# Fitting a nanobody loop to a DUF192 protein

An arginine sits beside a glutamate in a short loop, placing opposite charges at the edge of a largely hydrophobic set of strands. This is our site on a DUF192 domain-containing protein from an Actinomycetota bacterium, and the binder is a nanobody. All structures and binding effects here are model predictions, not experimental findings.

Target sequence: MRVDHQVQPSVGVRASGRLRFSVTAPHCQGQLRLMVLDREGRVQHRMPLDPRGVRTPLQLTGFPRGEVFLVCAFCEDELVWSAPVLAG

Starting nanobody: QVQLQESGGGLVQAGGSLRLSCAASGGTFSSYNAAWFRQAPGKAREFAAGISSDGGSTDYEDSVKGRFTISRDNAKNTMYLQMNSLKPEDTAVYYCAADRIEGGFYRALLRISRYWGKGTQVTVSS

Co-folded model of the target and the binder:
Amino acid sequence: MRVDHQVQPSVGVRASGRLRFSVTAPHCQGQLRLMVLDREGRVQHRMPLDPRGVRTPLQLTGFPRGEVFLVCAFCEDELVWSAPVLAG
Amino acid sequence: QVQLQESGGGLVQAGGSLRLSCAASGGTFSSYNAAWFRQAPGKAREFAAGISSDGGSTDYEDSVKGRFTISRDNAKNTMYLQMNSLKPEDTAVYYCAADRIEGGFYRALLRISRYWGKGTQVTVSS
Repeated sequence: MRVDHQVQPSVGVRASGRLRFSVTAPHCQGQLRLMVLDREGRVQHRMPLDPRGVRTPLQLTGFPRGEVFLVCAFCEDELVWSAPVLAG
Repeated sequence: QVQLQESGGGLVQAGGSLRLSCAASGGTFSSYNAAWFRQAPGKAREFAAGISSDGGSTDYEDSVKGRFTISRDNAKNTMYLQMNSLKPEDTAVYYCAADRIEGGFYRALLRISRYWGKGTQVTVSS
């Protein structure tokens, strides 16, 4: 499924919260990517992930504090990890 | 590895009821969150109802609240959608989806689920 659907960011300049997490996905022999979804399933952020950075703490800024987001990791097109993350 | 098959659709008069089933095979359905989505003619596929892997949490689209009930029987690897007080605007192909996610993000299954059924048609006549 193509995931580059245009989504208006809900995390504009007034959003000061951070998502803090570590991806614990299995070894990926291809491109590892992250996707962040809100509670309605809207894509908030996408980024590539260096496989050497798996299990390294990551921090994404610009999210509204107190809201929970689903952080997903894909190896190529296969979901290999996800976690709900509270913005704080 | 999970294969999903919907059944129970059909033609029903407004005000009537139907019960849809989503049977899972080839995997551990009891470890997956699941949801029903529907697609009316000319419209995008949309969320109808979702349920956690253990059945302890549910969510519904506003237009179906109080009329639809999602449930699951993990011993039978089956999810259900009981649809009561059906209206013509409920006419759609209904799809089940499931995947290993947590946190009540059932609506996200539309974008991230690997496993989908082929759909079952529900037609509500006035």

Numbering runs sequentially along each chain, not by an antibody scheme. The nanobody meets the target through its CDR3 loop, where every mutation below lies. Each mutant is built from and compared with the baseline, the best design so far.

## 1. Quick check on G104D: gain, loss, or wash?

A predicted gain. The binder's G104 has no lasting target contact, while aspartate forms a salt bridge with the target's loop arginine, R39. Elsewhere, the binder's E102 picks up the target's A83, and its R111 no longer sits near the target's like-charged R46. G104D joins the baseline.

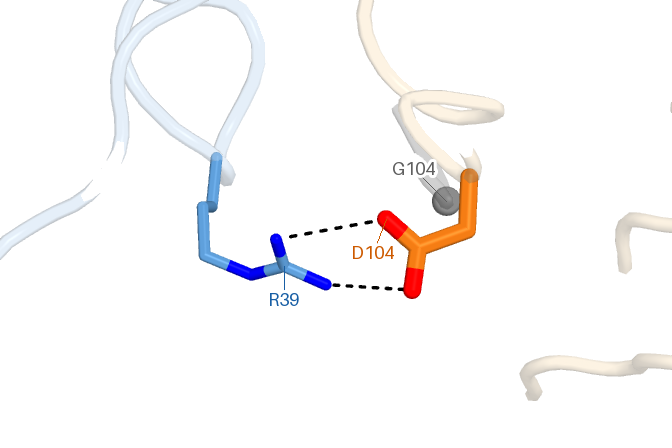
G104D beside the target's R39, with the old side chain gray, the new one orange and target residues blue. Here and below, any dashes link polar atoms that lie close in one sampled model; the text counts only contacts that most of the models share.

## 2. Does A108P damage the interface?

Yes, predicted binding suffers badly. Alanine only grazes the target's L37, G41 and L70, yet with proline the model cannot place the binder reliably. Proline restricts the backbone and removes its amide hydrogen, which may distort CDR3.

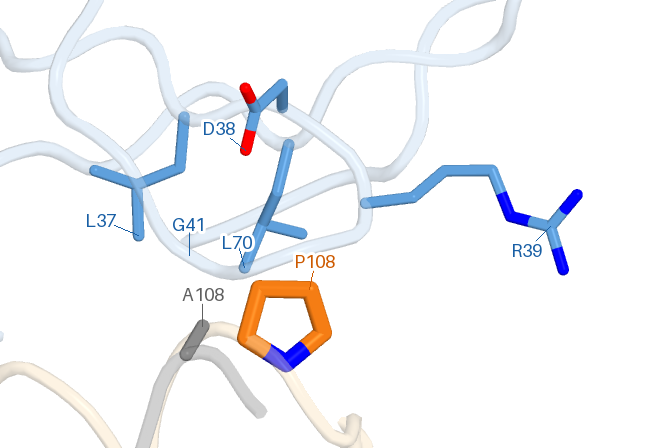
A108P with the target's L37, R39, G41 and L70.

## 3. Do R107H and I112M together weaken or strengthen binding?

They sharply weaken predicted binding, leaving no trustworthy pose. In the baseline, R107 forms a salt bridge with the target's E40, and I112 rests on its C72 and F74. Histidine is shorter and mostly neutral, and methionine is longer and unbranched, so either could be responsible.

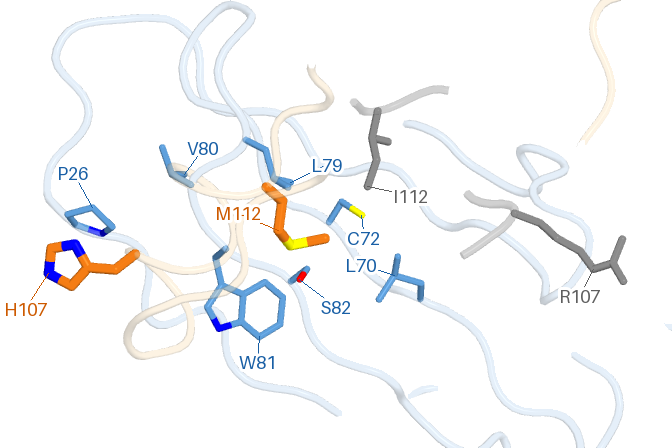
R107H and I112M, overlaid on the earlier design's pose, with the target's L70, C72 and L79.

## 4. Is E102Q likely to reinforce the interaction?

No, it likely leaves it as is. Both residues lie against the target's S82 and A83 and make a backbone hydrogen bond with S82, which needs no charge. Added contacts, from the binder's I112 to L37 and its R114 to E78, bring no clear benefit. The baseline keeps E102.

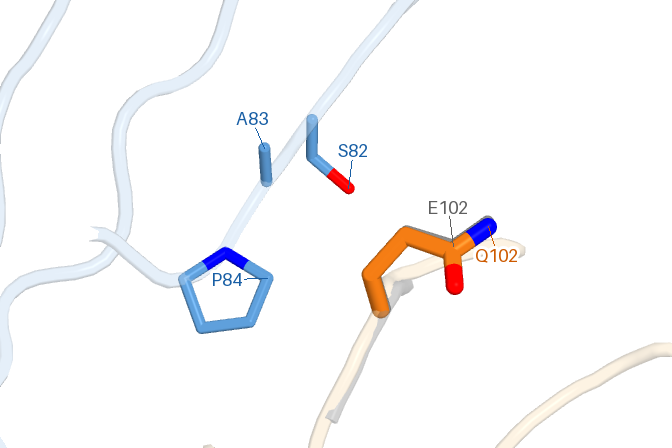
E102Q with the target's S82, A83 and P84.

## 5. Is R111I a gain, a loss, or a wash?

A predicted wash, so it is not kept. Arginine lies across the target's L37 and V43, while isoleucine touches M35 and L37. One hydrophobic contact seems to substitute for another, with no need for a positive charge.

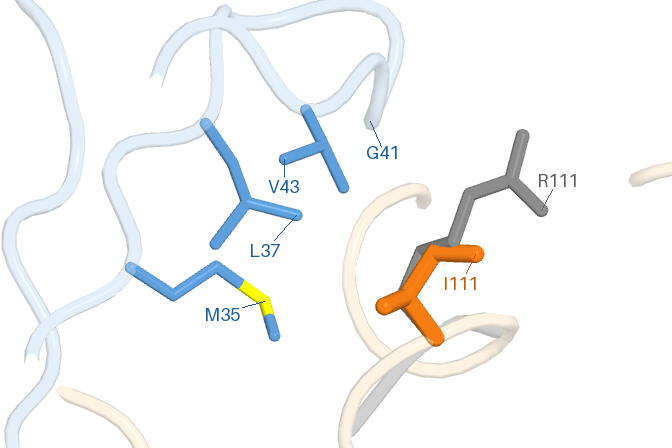
R111I with the target's M35, L37 and V43.

## 6. Would R107I harm the interface?

Yes, binding likely suffers greatly, and no convincing pose emerges. Arginine both leans on the target's E40 and pairs with its charge. Isoleucine cannot form that salt bridge, a plausible cause of the failure.

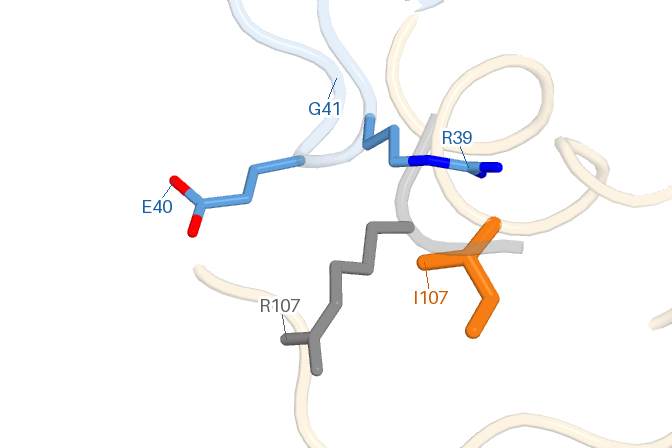
R107I with the target's R39, E40 and G41.

## 7. Is binding weaker or stronger with D104E and F105V?

Much weaker in the prediction, with no dependable pose. The binder's F105 normally nestles among the target's D38, R39, V68, F69, L70 and P84, a space valine probably underfills. Glutamate keeps the charge at 104 but lengthens its reach toward R39, so the blame cannot be assigned.

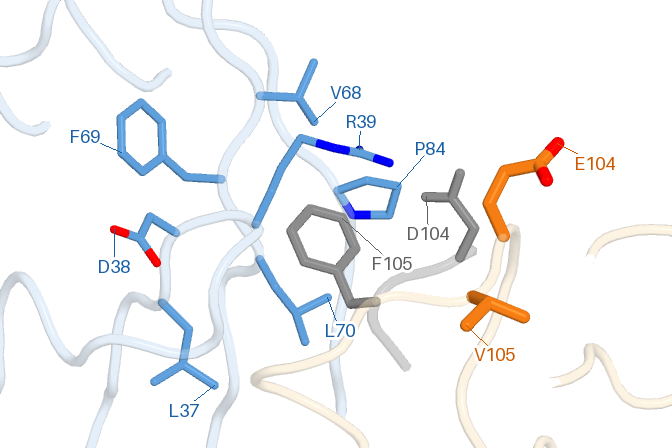
D104E and F105V, overlaid on the earlier design's pose, with the target's R39, V68, F69 and L70.

## 8. Are D104N and R111I likely to reinforce the interaction?

No, it likely stays much the same, as does the baseline. Asparagine gives up the salt bridge and only brushes the target's R39, while I111 again trades V43 for M35. That bridge appears dispensable.

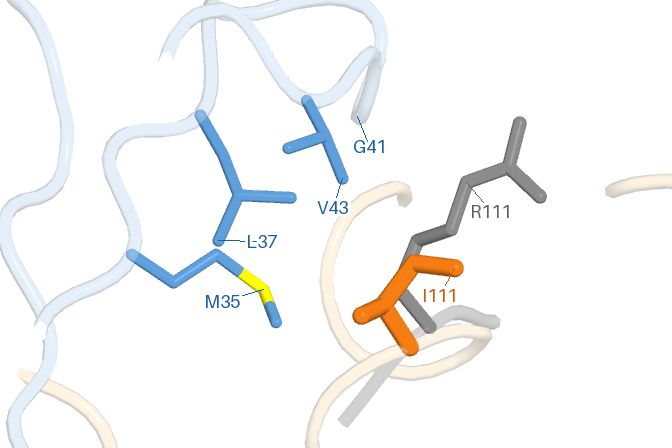
R111I with the target's M35, L37 and V43.

## 9. F105I with I112L: gain, loss, or wash?

A large predicted loss, with the binder's placement uncertain. Both positions stay hydrophobic but change shape. Isoleucine lacks the flat ring that spreads over the target's V68, F69 and L70, and leucine moves the branch point beside C72 and F74. Greasiness alone seems insufficient.

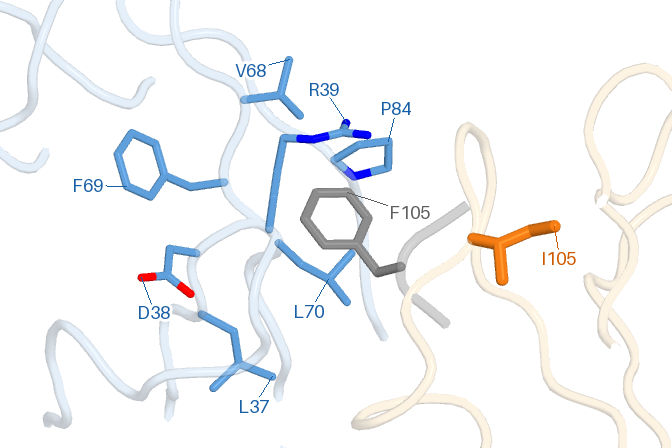
F105I with the target's R39, V68, F69 and L70.

## 10. Do D104G and I112Y damage the interface?

Yes, the prediction is far worse and gives no reliable pose. Glycine removes the bridge to the target's R39, but the starting design also lacks it. Suspicion therefore falls on tyrosine, which may be too bulky for isoleucine's place against C72 and F74.

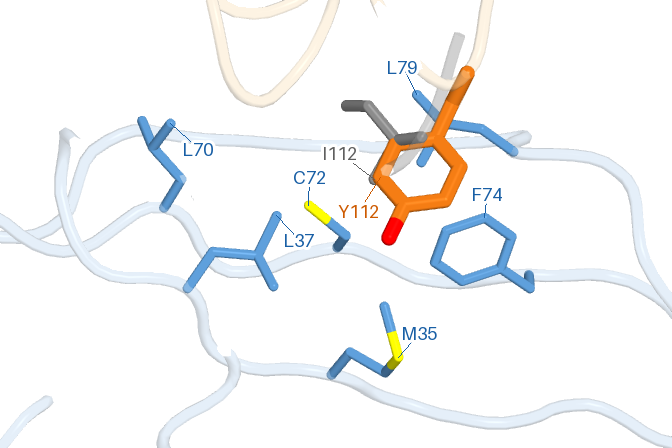
I112Y with the target's L37, C72 and F74.

## 11. Does D104N alone weaken or strengthen binding?

Neither; predicted binding is steady, and the baseline keeps aspartate. Asparagine makes only glancing contact with the target's R39, and the binder's R111 is again near R46. The salt bridge alone thus does not explain the gain from G104D; the size or backbone preferences these residues share may matter.

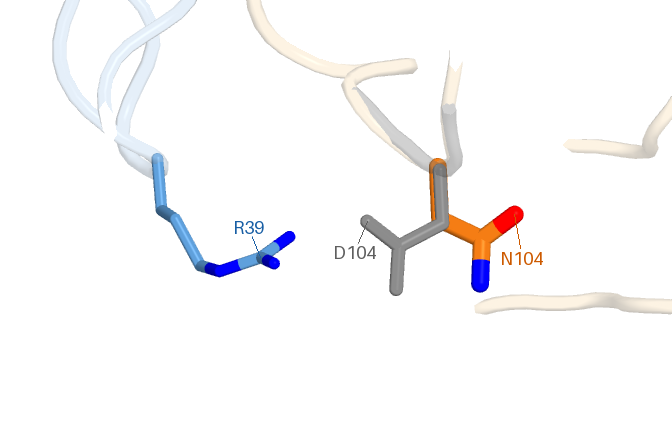
D104N beside the target's R39.

## 12. Are D104K and F105S likely to reinforce the interaction?

No, they likely undermine it severely, and the model settles on no clear pose. Lysine brings a like charge toward the target's R39, while serine removes the ring covering V68, F69 and L70. Either could be costly.

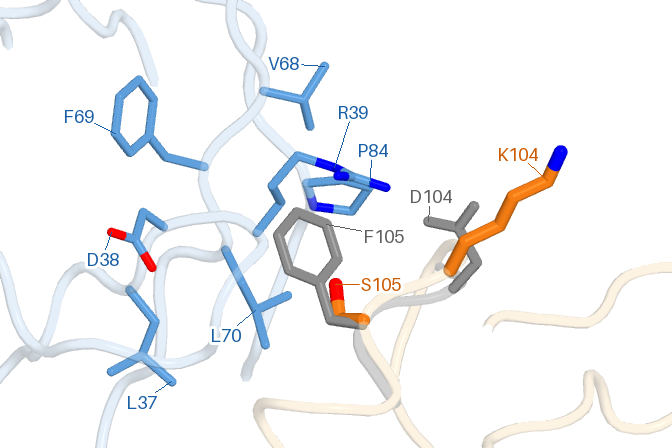
D104K and F105S with the target's R39, V68, F69 and L70.

## 13. Quick check on R111K with I112V: gain, loss, or wash?

A predicted gain. Lysine keeps arginine's contacts with the target's L37 and V43. The smaller valine holds on to F74 and swaps C72 for L37, and the binder's R114 now rests against E78. Trimmer side chains may seat the loop better, though neither mutation is tested alone. Both enter the baseline.

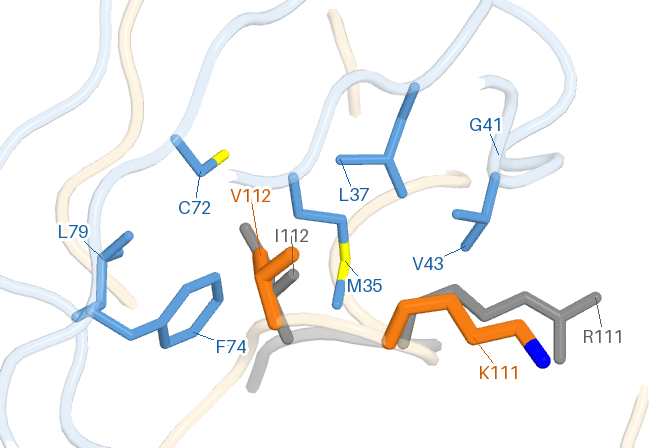
R111K and I112V with the target's L37, V43, C72 and F74.

## 14. Would D99Y and R107K hurt the interface?

Yes, predicted binding suffers heavily, with no credible pose. D99 only skims the target's L79, and tyrosine adds considerable bulk there. Lysine keeps the charge that pairs with E40 but lacks arginine's reach and broad hydrogen-bonding tip. Their effects cannot be separated.

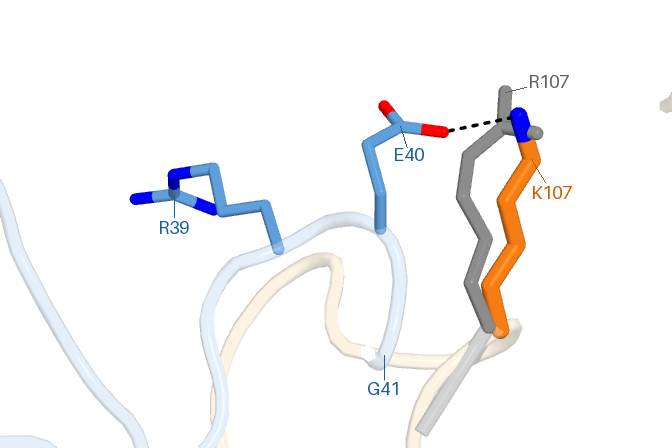
R107K with the target's R39, E40 and G41.

## 15. Do D104E and V112L weaken or strengthen binding?

They greatly weaken predicted binding, and the pose becomes uncertain. Each adds a carbon, one at the bridge to the target's R39 and the other against L37 and F74. Both substitutions have appeared in failing pairs, suggesting tight spacing without showing where.

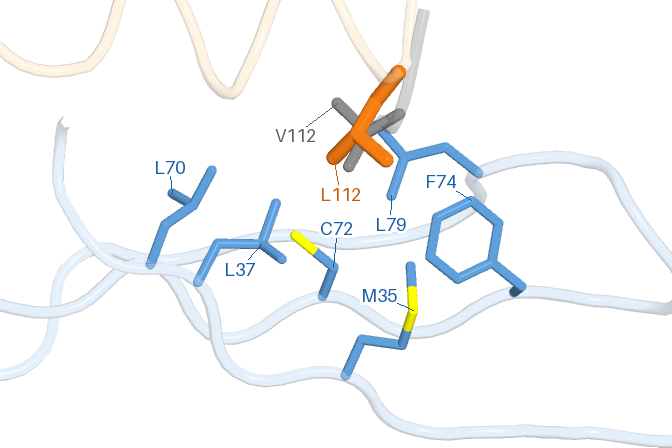
V112L with the target's L37, C72 and F74.

## 16. Is E102Q likely to reinforce the current baseline?

No, it likely changes little and is not kept. Glutamate touches the target's A83 and P84 and makes a backbone hydrogen bond with S82. Glutamine lies against S82 and A83 without that bond, at no evident cost.

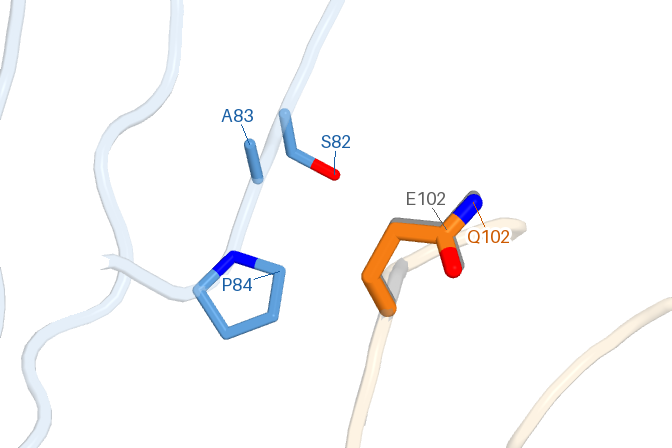
E102Q with the target's S82, A83 and P84.

## 17. E102Q with R114K: gain, loss, or wash?

A predicted gain, and both are kept. Q102 retains the backbone hydrogen bond with the target's S82 and now leans on that residue rather than A83 and P84. K114 preserves the salt bridge to E78 with less packing, and the binder's D99 settles against L79. Since E102Q alone is neutral, R114K or the combination probably helps, though the contacts do not clearly show why.

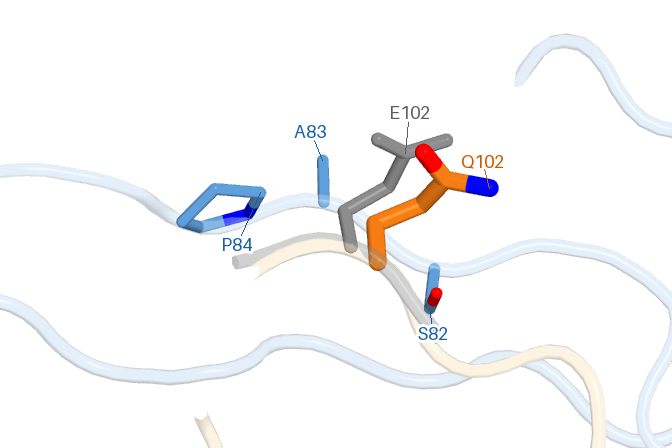
E102Q with the target's S82, A83 and P84.

## 18. Do D104S and Y115P damage the interface?

Yes, binding likely suffers badly. Serine only grazes the target's R39, and proline loses tyrosine's faint contact with E78. The binder's K114 also loses its bridge to E78, and V112 its contact with L37. Because asparagine at 104 is tolerated without a salt bridge, proline disturbing its neighbors is a plausible but unproven cause.

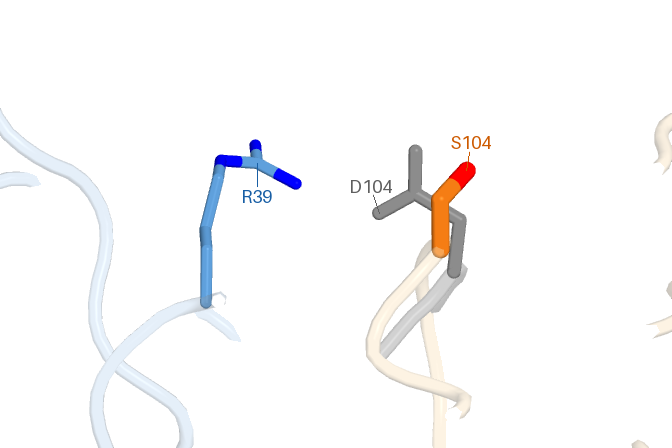
D104S beside the target's R39.

## What this target wants

The best design is mutant 17, carrying E102Q, G104D, R111K, I112V and R114K. Its interface is modelled confidently, and its predicted binding is far better than the start's.

Final nanobody: QVQLQESGGGLVQAGGSLRLSCAASGGTFSSYNAAWFRQAPGKAREFAAGISSDGGSTDYEDSVKGRFTISRDNAKNTMYLQMNSLKPEDTAVYYCAADRIQGDFYRALLKVSKYWGKGTQVTVSS

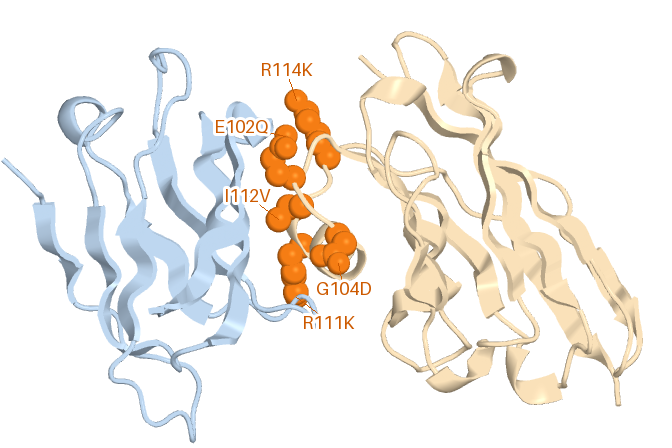
The final complex, with the target pale blue, the binder pale orange and the mutated side chains as orange spheres.

The predictions favor a hydrophobic center on the binder: F105 over the target's V68, F69 and L70, I101 on L70, A108 on L37, and a compact, beta-branched residue at 112, valine in the best design, against L37 and F74. Position 111 seems to need a nonpolar stretch to cover L37, with charge optional.

Around that center, they favor arginine at 107 for the target's E40, lysine at 114 for E78, and aspartate at 104 beside R39, where asparagine also serves. Position 102, beside S82, accepts glutamate or glutamine.

The clearest things to avoid are proline at 108 and isoleucine at 107. Other replacements of R107, loss of the F105 ring, leucine or larger residues at 112, glutamate or lysine at 104, and proline at 115 also look unfavorable, though that evidence comes only from paired mutations.